Scientist: The target is a DUF1819 family protein from Bacteroidota: MVIESIYDFSFTGFSLRLKEMVKVATAKSQNIEFNAVQEIGNGNTKTTKNFLNDINKRLNSLTEEELTLFVEGDLHTQRQIAFLSVCKVHGYIRDFVVEVLREKVLVYDYQISEGEYLSFHRRKLDERSKMNDFSELTHKKIRQVLFKILEQAGIIDNTKNKEIQPQLVDSKLMRIIANDDKEWLKLFFVSDTDIENFN

The starting nanobody, numbered sequentially along its chain, is: QVQLQESGGGLVQPGGSLRLSCAASGRIRSFYAMSWFRQAPGKEREFVAVASVFVPFNFYADSVQGRFTVSRDDAKNTVYLQMNSLKPEDTAVYYCAIDGGYSFSHPFAYWGQGTQVTVSS

This is the structural model for those sequences.
Amino acid sequence: MVIESIYDFSFTGFSLRLKEMVKVATAKSQNIEFNAVQEIGNGNTKTTKNFLNDINKRLNSLTEEELTLFVEGDLHTQRQIAFLSVCKVHGYIRDFVVEVLREKVLVYDYQISEGEYLSFHRRKLDERSKMNDFSELTHKKIRQVLFKILEQAGIIDNTKNKEIQPQLVDSKLMRIIANDDKEWLKLFFVSDTDIENFN
Amino acid sequence: QVQLQESGGGLVQPGGSLRLSCAASGRIRSFYAMSWFRQAPGKEREFVAVASVFVPFNFYADSVQGRFTVSRDDAKNTVYLQMNSLKPEDTAVYYCAIDGGYSFSHPFAYWGQGTQVTVSS
């Protein structure tokens, strides 16, 4: 079960949704109820249910320390923790960041090409036969929302130019992620050597 | 270390009801979601329901929506699955699971041993 859940493509209907994630996490932290149908789903009960399912998965993936900092931190920190949670839930996004983006950054290459994306996508299709059942529209949405999430998280400059942005993770967040699993630092382009030397 | 024990399975006629319990023991985070899965003979294990932590809604597979209700009793570290209007296709071994963590290379969950639910006339 756990392995199958890491290739969940529900992100195609949701994107990063940082403000909604912060609202839910903060309300839980303060034991405050709020009108999710109005505040999350724009009055639509079905949309609310779908969005809350994704938010619940993402927040459940965070450690207590990560969740506390997500609620209390500044916007930059919140964006990075939201992105961490997305990668924890959505293995497709994690794999793109680590297998494509990080490998490029480590050799000082910051421009993402269409060919690099298509090569990655085809590789994942070959590994995961259930993806072959997706419609052409679904494949297009996967690409579109992947890059939208990367833009919203500050990993790339924008969805047109697709230039990888340097990631500055302060020492408090680095420590909290390392207490969780220091391999997650790869999402922020930390080298294998620096991860190994992190105590 | 978390241990999970399901109970409450059995034989029931179509249209009947059962209530499953899953008691968790050991070191449990208050933020871990507790879930139900099921596996019918010759089929893959499938998601049934999850008791949410962060949101006011629980979530269900489409096949059980409106018939099954998940709930939790945090004082007893127990999750329940109330199954109403049971159908022969609900026949399966039911497992509870709690997410053990989101590690980069080895995501894992703690699983119970399962409890058999059989719906037949």

The structures here are modeled, so every effect on binding is a prediction rather than a measurement.

The first mutant changes the nanobody's arginine 29 to lysine in CDR1 and phenylalanine 59 to serine in CDR2. What happens?

Colleague: Computed binding goes down. In the parent, Arg29 only grazes the target, while Phe59 rests against the target's Lys49, Leu52 and Asn53. Serine is probably too small to cover that helical patch, but the mutant has no reliable pose, and either mutation could contribute.

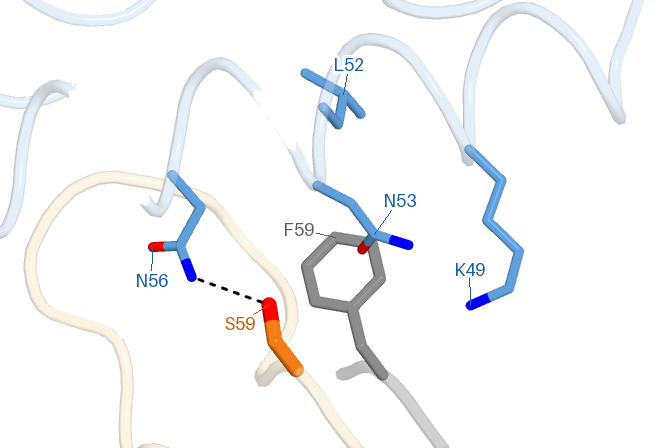
Phenylalanine 59 to serine, with the old side chain gray, the new one orange, and target Lys49, Leu52, Asn53 and Asn56 blue. These views use one predicted model apiece and draw its polar contacts as dashes; the text goes by what most predictions agree on, which may be fewer bonds.

Scientist: What about valine 55 to isoleucine, in CDR2?

Colleague: Predicted affinity decreases sharply. Val55 sits against the target's Leu52 and Asn56. Isoleucine adds just one carbon, so space may be tight there, although the mutant cannot be placed well enough to show a clash.

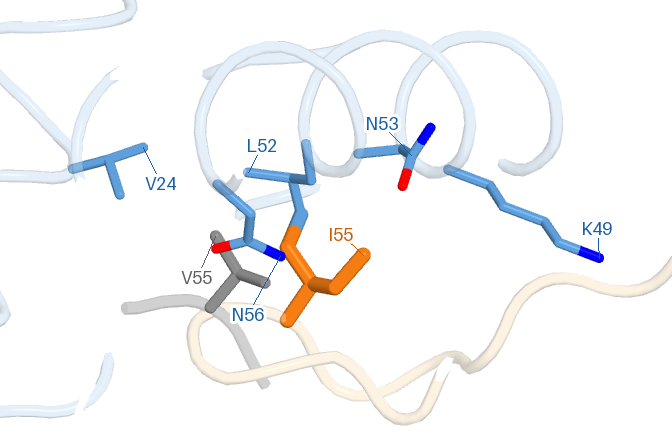
Valine 55 to isoleucine, near target Val24, Leu52 and Asn56.

Scientist: And next door, phenylalanine 54 to leucine?

Colleague: Computed binding goes down a long way. Phe54 nestles among the target's Lys28, Leu59, Asn60 and Leu67, and its backbone hydrogen bonds to target Asn56. The mutant's pose is uncertain, but since leucine is also hydrophobic, the ring's size and flatness probably matter.

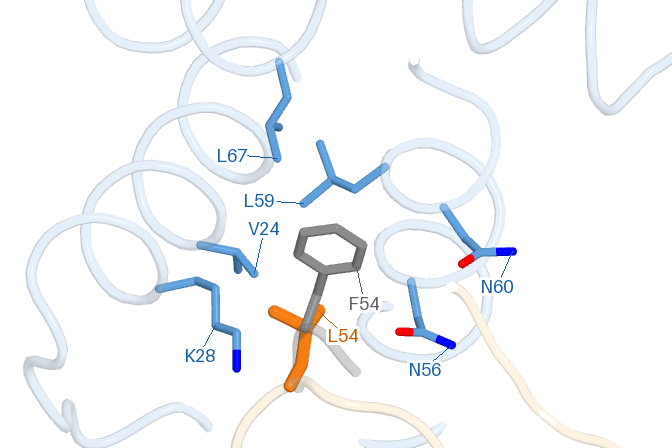
Phenylalanine 54 to leucine, laid onto the parent's pose, with target Lys28, Leu59, Asn60 and Leu67.

Scientist: In CDR3, how do tyrosine 102 to phenylalanine and proline 107 to valine fare together?

Colleague: They bring a large decrease in predicted affinity. Tyr102 lies against the target's Ser61 and Lys88, with a backbone hydrogen bond to its Trp184, while Pro107 makes no lasting contact. Losing the hydroxyl could hurt, as could loosening the loop by removing proline. No dependable pose emerges to distinguish these.

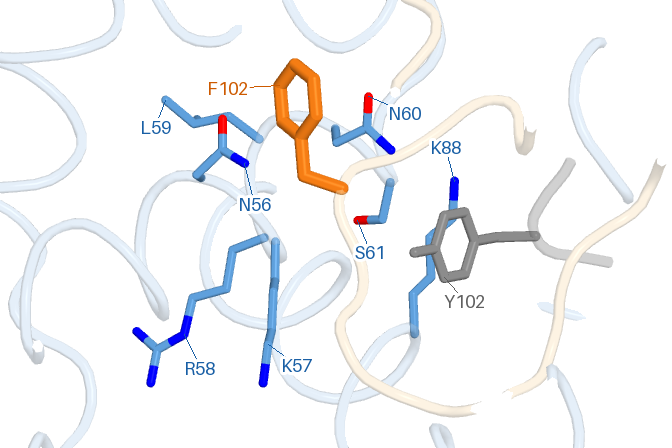
Tyrosine 102 to phenylalanine, laid onto the parent's pose, with target Asn60, Ser61 and Lys88.

Scientist: What does arginine 29 to glycine do alone?

Colleague: Computed binding goes down. Arg29 merely brushes the target's Asn60, Leu62 and Thr63, and the mutant's placement is unclear, so contacts explain little. Glycine may make CDR1 too flexible.

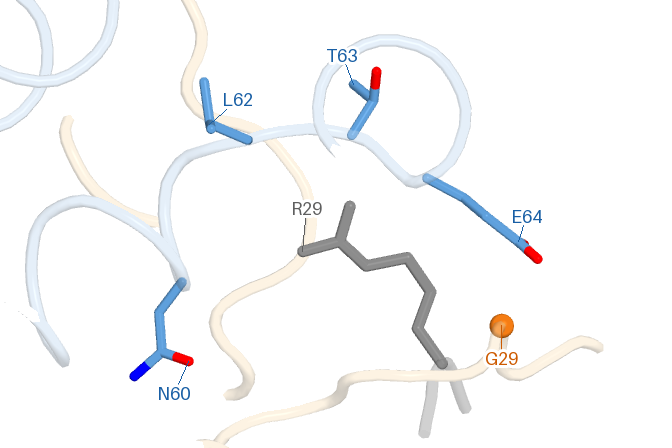
Arginine 29 to glycine, near target Asn60, Leu62, Thr63 and Glu64.

Scientist: How about phenylalanine 54 to valine?

Colleague: Predicted affinity decreases steeply, and no convincing complex forms in the model. Valine is shorter than leucine and presumably cannot span the surface from target Lys28 to Leu67 as the ring does.

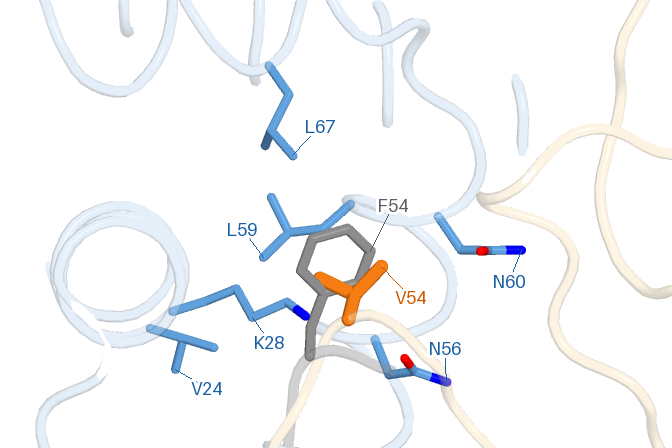
Phenylalanine 54 to valine, among target Lys28, Leu59, Asn60 and Leu67.

Scientist: Suppose phenylalanine 54 to valine comes with proline 107 to leucine?

Colleague: Again computed binding goes far down from the parent, with no settled pose. Losing the ring's packing is probably enough to account for that. Leucine at 107, where proline has no steady partner, offers no evident rescue.

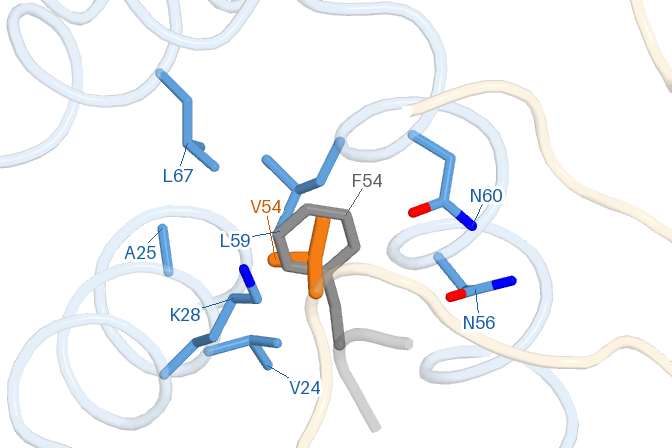
Phenylalanine 54 to valine in the double mutant, with target Ala25, Lys28, Leu59 and Leu67.

Scientist: What follows from phenylalanine 57 to valine in CDR2, with tyrosine 102 to isoleucine?

Colleague: Predicted affinity decreases greatly. Two rings disappear, one from the target's Leu52 and one from its Ser61 and Lys88. Smaller, branched side chains may cover those surfaces poorly, but the pose is unresolved and the two effects cannot be separated.

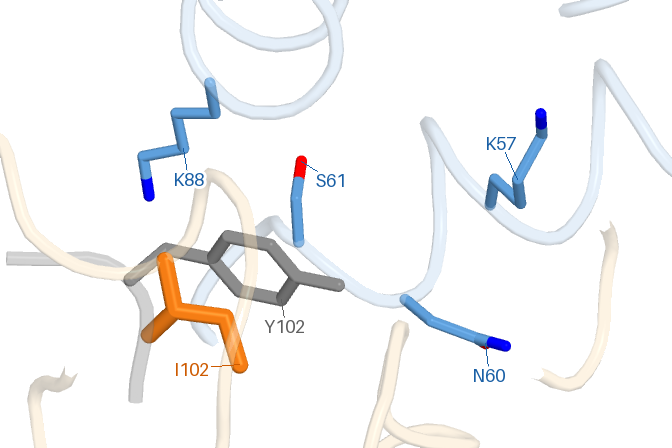
Tyrosine 102 to isoleucine, near target Lys57, Asn60, Ser61 and Lys88.

Scientist: And arginine 29 to proline, with valine 53 to threonine in CDR2?

Colleague: Computed binding goes down heavily. The parent's Val53 uses its backbone to hydrogen bond with target Lys28 and Asn56. Threonine could do that in principle, but its polarity might unsettle CDR2, or proline might bend CDR1. Without a trustworthy pose, both remain guesses.

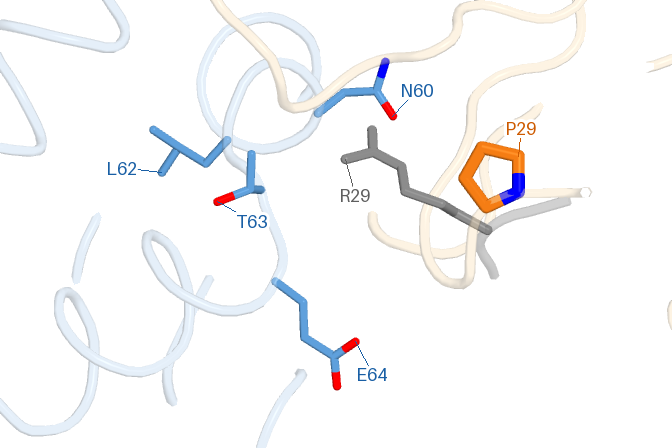
Arginine 29 to proline, laid onto the parent's pose, with target Asn60, Leu62, Thr63 and Glu64.

Scientist: Next is phenylalanine 54 to tyrosine, with phenylalanine 104 to leucine in CDR3.

Colleague: The decrease in predicted affinity is large. Phe104 fits among the target's Arg94, Val98, Glu183, Trp184 and Lys186, with a backbone hydrogen bond to its Asp181. Leucine may underfill that site, while tyrosine at 54 may push a hydroxyl toward the target's leucines. Neither mutation is isolated, and the mutant's orientation is in doubt.

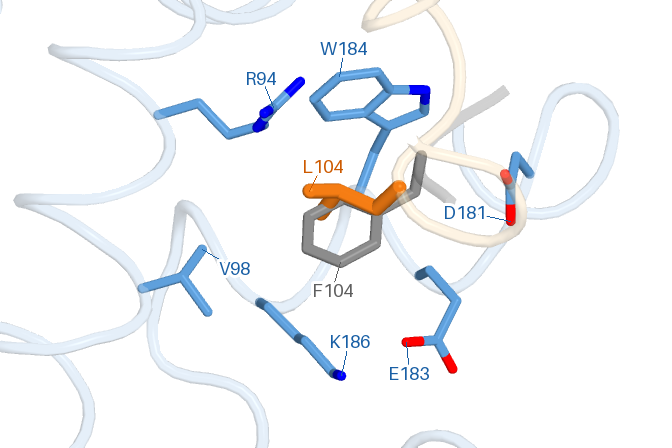
Phenylalanine 104 to leucine, among target Arg94, Val98, Trp184 and Lys186.

Scientist: What about serine 52 to aspartate and phenylalanine 57 to leucine, both in CDR2?

Colleague: Computed binding goes down sharply. Ser52 lightly touches target Asn56, and Phe57 leans on target Leu52. Aspartate could place a poorly hydrated charge beside the interface, though leucine may share the responsibility, and there is no firm pose to inspect.

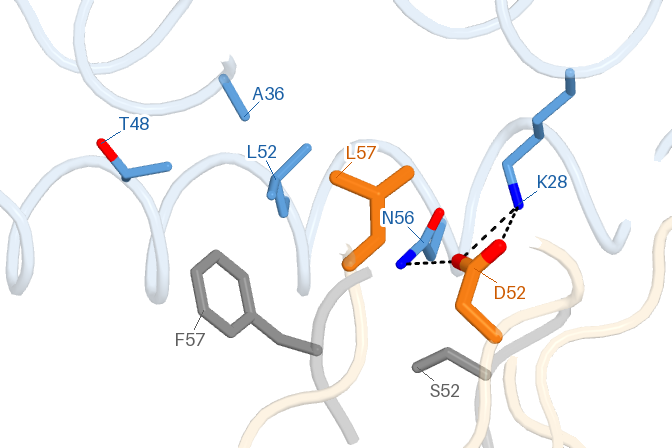
Serine 52 to aspartate and phenylalanine 57 to leucine, with target Lys28, Thr48, Leu52 and Asn56.

Scientist: Take tyrosine 32 to asparagine in CDR1, together with valine 55 to leucine.

Colleague: Predicted affinity decreases, so the starting design is still the parent. Tyr32 only skims target Asn60, whereas Val55 is seated on target Leu52 and Asn56. The mutant cannot be positioned reliably, but leucine, like isoleucine, may be too bulky at 55.

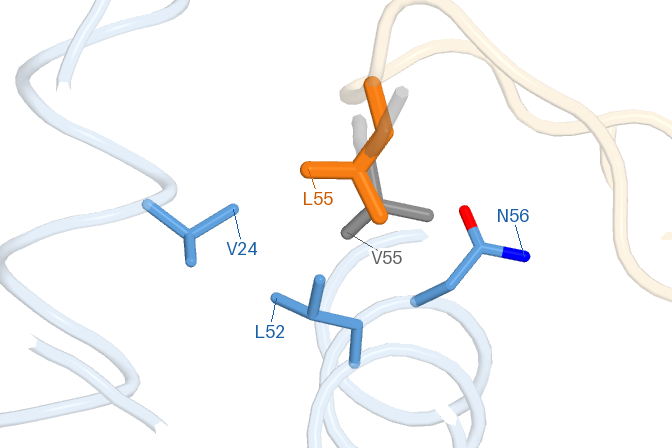
Valine 55 to leucine, beside target Val24, Leu52 and Asn56.

Scientist: How does phenylalanine 57 to isoleucine do with serine 103 to glycine in CDR3?

Colleague: Computed binding goes up, and this mutant becomes the parent. Ile57 lies against target Lys49, whereas the ring met target Leu52. Gly103 keeps serine's faint contact with target Asp181 and Trp184, and the nanobody's Phe31 comes off target Leu67. Those contacts don't clearly explain the gain. Glycine might ease the turn between Tyr102 and Phe104, but neither mutation can take sole credit.

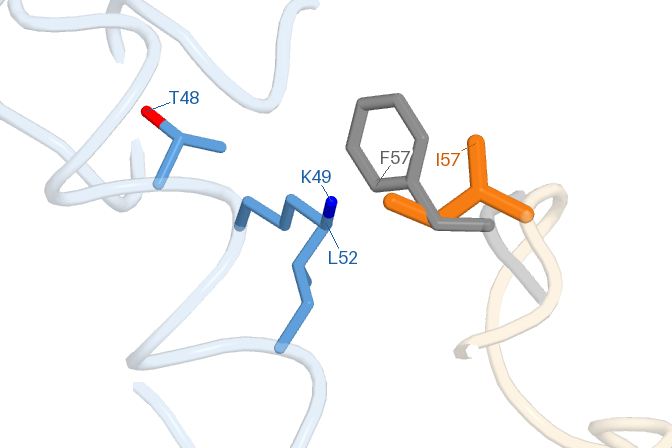
Phenylalanine 57 to isoleucine, near target Thr48, Lys49 and Leu52.

Scientist: On that parent, what do tyrosine 32 to asparagine and, in CDR3, alanine 109 to arginine do?

Colleague: Predicted affinity increases, and both mutations carry forward. Position 32 still only grazes target Asn60. Ala109 scarcely reaches target Ile3, but Arg109 rests on target Ile6 and forms a backbone-to-backbone hydrogen bond with target Glu4. The nanobody's Asp99 also gains contact with target Ile6, and its His106 with target Tyr7 and Gly91. Meanwhile, Ala33 loses its backbone hydrogen bond to target Asn60, and Trp111 its packing on target Ile3.

This suggests that CDR3 pairs more closely with the target's N-terminal strand, using arginine's backbone and long side chain more than its charge. Asn32 may contribute too.

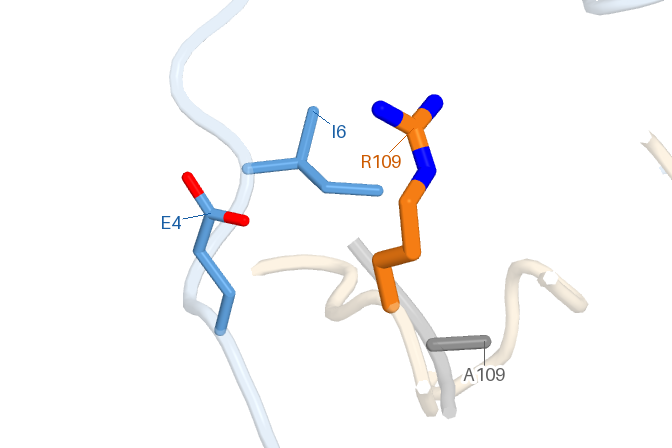
Alanine 109 to arginine, with the old binder laid onto the new pose, beside target Glu4 and Ile6.

Scientist: What about histidine 106 to aspartate, in CDR3?

Colleague: Computed binding goes up, making this the new parent. His106 packs against the target's Tyr7, Gly91 and Arg94 and hydrogen bonds to its Arg94 and Arg128. Asp106 instead forms salt bridges with both arginines and a hydrogen bond to target Ser5. A negative charge suits that positive pair, apparently enough to outweigh the lost ring packing and Val55's lost contact with target Asn56.

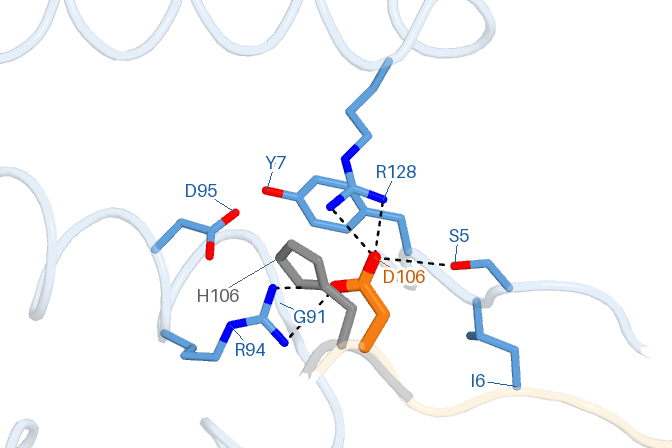
Histidine 106 to aspartate, among target Ser5, Tyr7, Arg94 and Arg128.

Scientist: And phenylalanine 31 to arginine, in CDR1?

Colleague: Predicted affinity decreases, so Phe31 stays. In this parent it just brushes target Asn60. Arg31 hydrogen bonds to the backbone of target Leu62 and Thr63, forms a salt bridge with target Glu64 and lies on target Leu67, while Val55 regains target Asn56. However, the nanobody's Asp99 and Pro107 both lose their packing on target Ile6. The local gains may come at the expense of CDR3's fit along the strand.

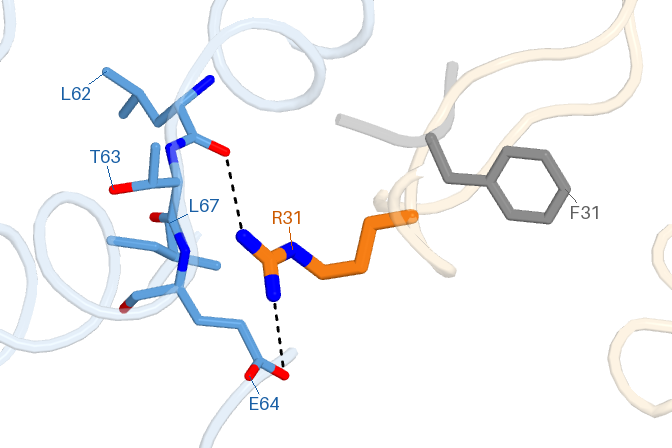
Phenylalanine 31 to arginine, near target Leu62, Thr63, Glu64 and Leu67.

Scientist: What does valine 53 to isoleucine change?

Colleague: Computed binding stays about level, and the parent is kept. Both residues make the same backbone hydrogen bond to target Lys28, so the extra carbon seems to add nothing useful.

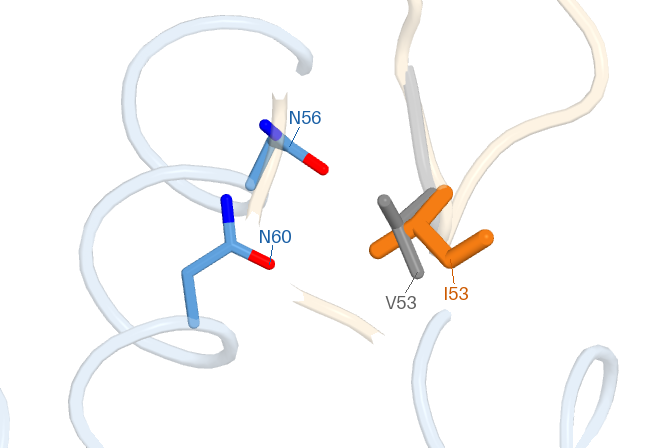
Valine 53 to isoleucine, near target Asn56 and Asn60.

Scientist: Which design is best overall?

Colleague: The one combining tyrosine 32 to asparagine, phenylalanine 57 to isoleucine, serine 103 to glycine, histidine 106 to aspartate and alanine 109 to arginine. Its predicted affinity is far above the start's, with moderate confidence in the modeled interface. Its sequence is: QVQLQESGGGLVQPGGSLRLSCAASGRIRSFNAMSWFRQAPGKEREFVAVASVFVPINFYADSVQGRFTVSRDDAKNTVYLQMNSLKPEDTAVYYCAIDGGYGFSDPFRYWGQGTQVTVSS

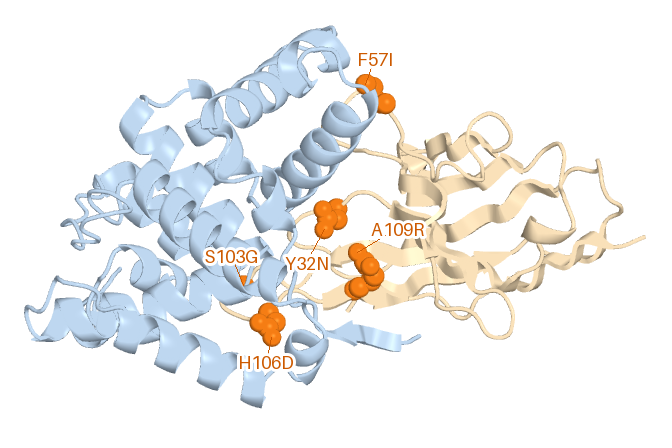
The whole final complex, with the target pale blue, the binder pale orange, and side chains that differ from the start as orange spheres.

Scientist: So what does this target want from a binder?

Colleague: The predictions favor aromatic rings against its helices. The clearest case is Phe54, against target Lys28, Leu59, Asn60 and Leu67. Phe104 beside target Val98 and Trp184, Tyr102 on target Ser61 and Lys88, and Phe59 on target Lys49 and Leu52 also look worth keeping, though their evidence comes from double mutants. Compact valine is preferred at 55, while 57 need not be aromatic.

They also favor aspartate at 106, facing target Arg94 and Arg128, and a backbone that runs along the target's N-terminus. In the final model, Pro107, Arg109 and framework Trp111 pair with the backbone of target Ile6, Glu4 and Val2 respectively, while Phe108 and Tyr110 cover target Ile3.

They argue against smaller aliphatic residues at 54, extra bulk at 55, and glycine in place of Arg29, which ends up in a salt bridge with target Asp180, albeit near the like-charged target Lys88. Arginine at 31 is disfavored too, a sign that added contacts may not raise predicted affinity when packing on the target's N-terminal segment is lost.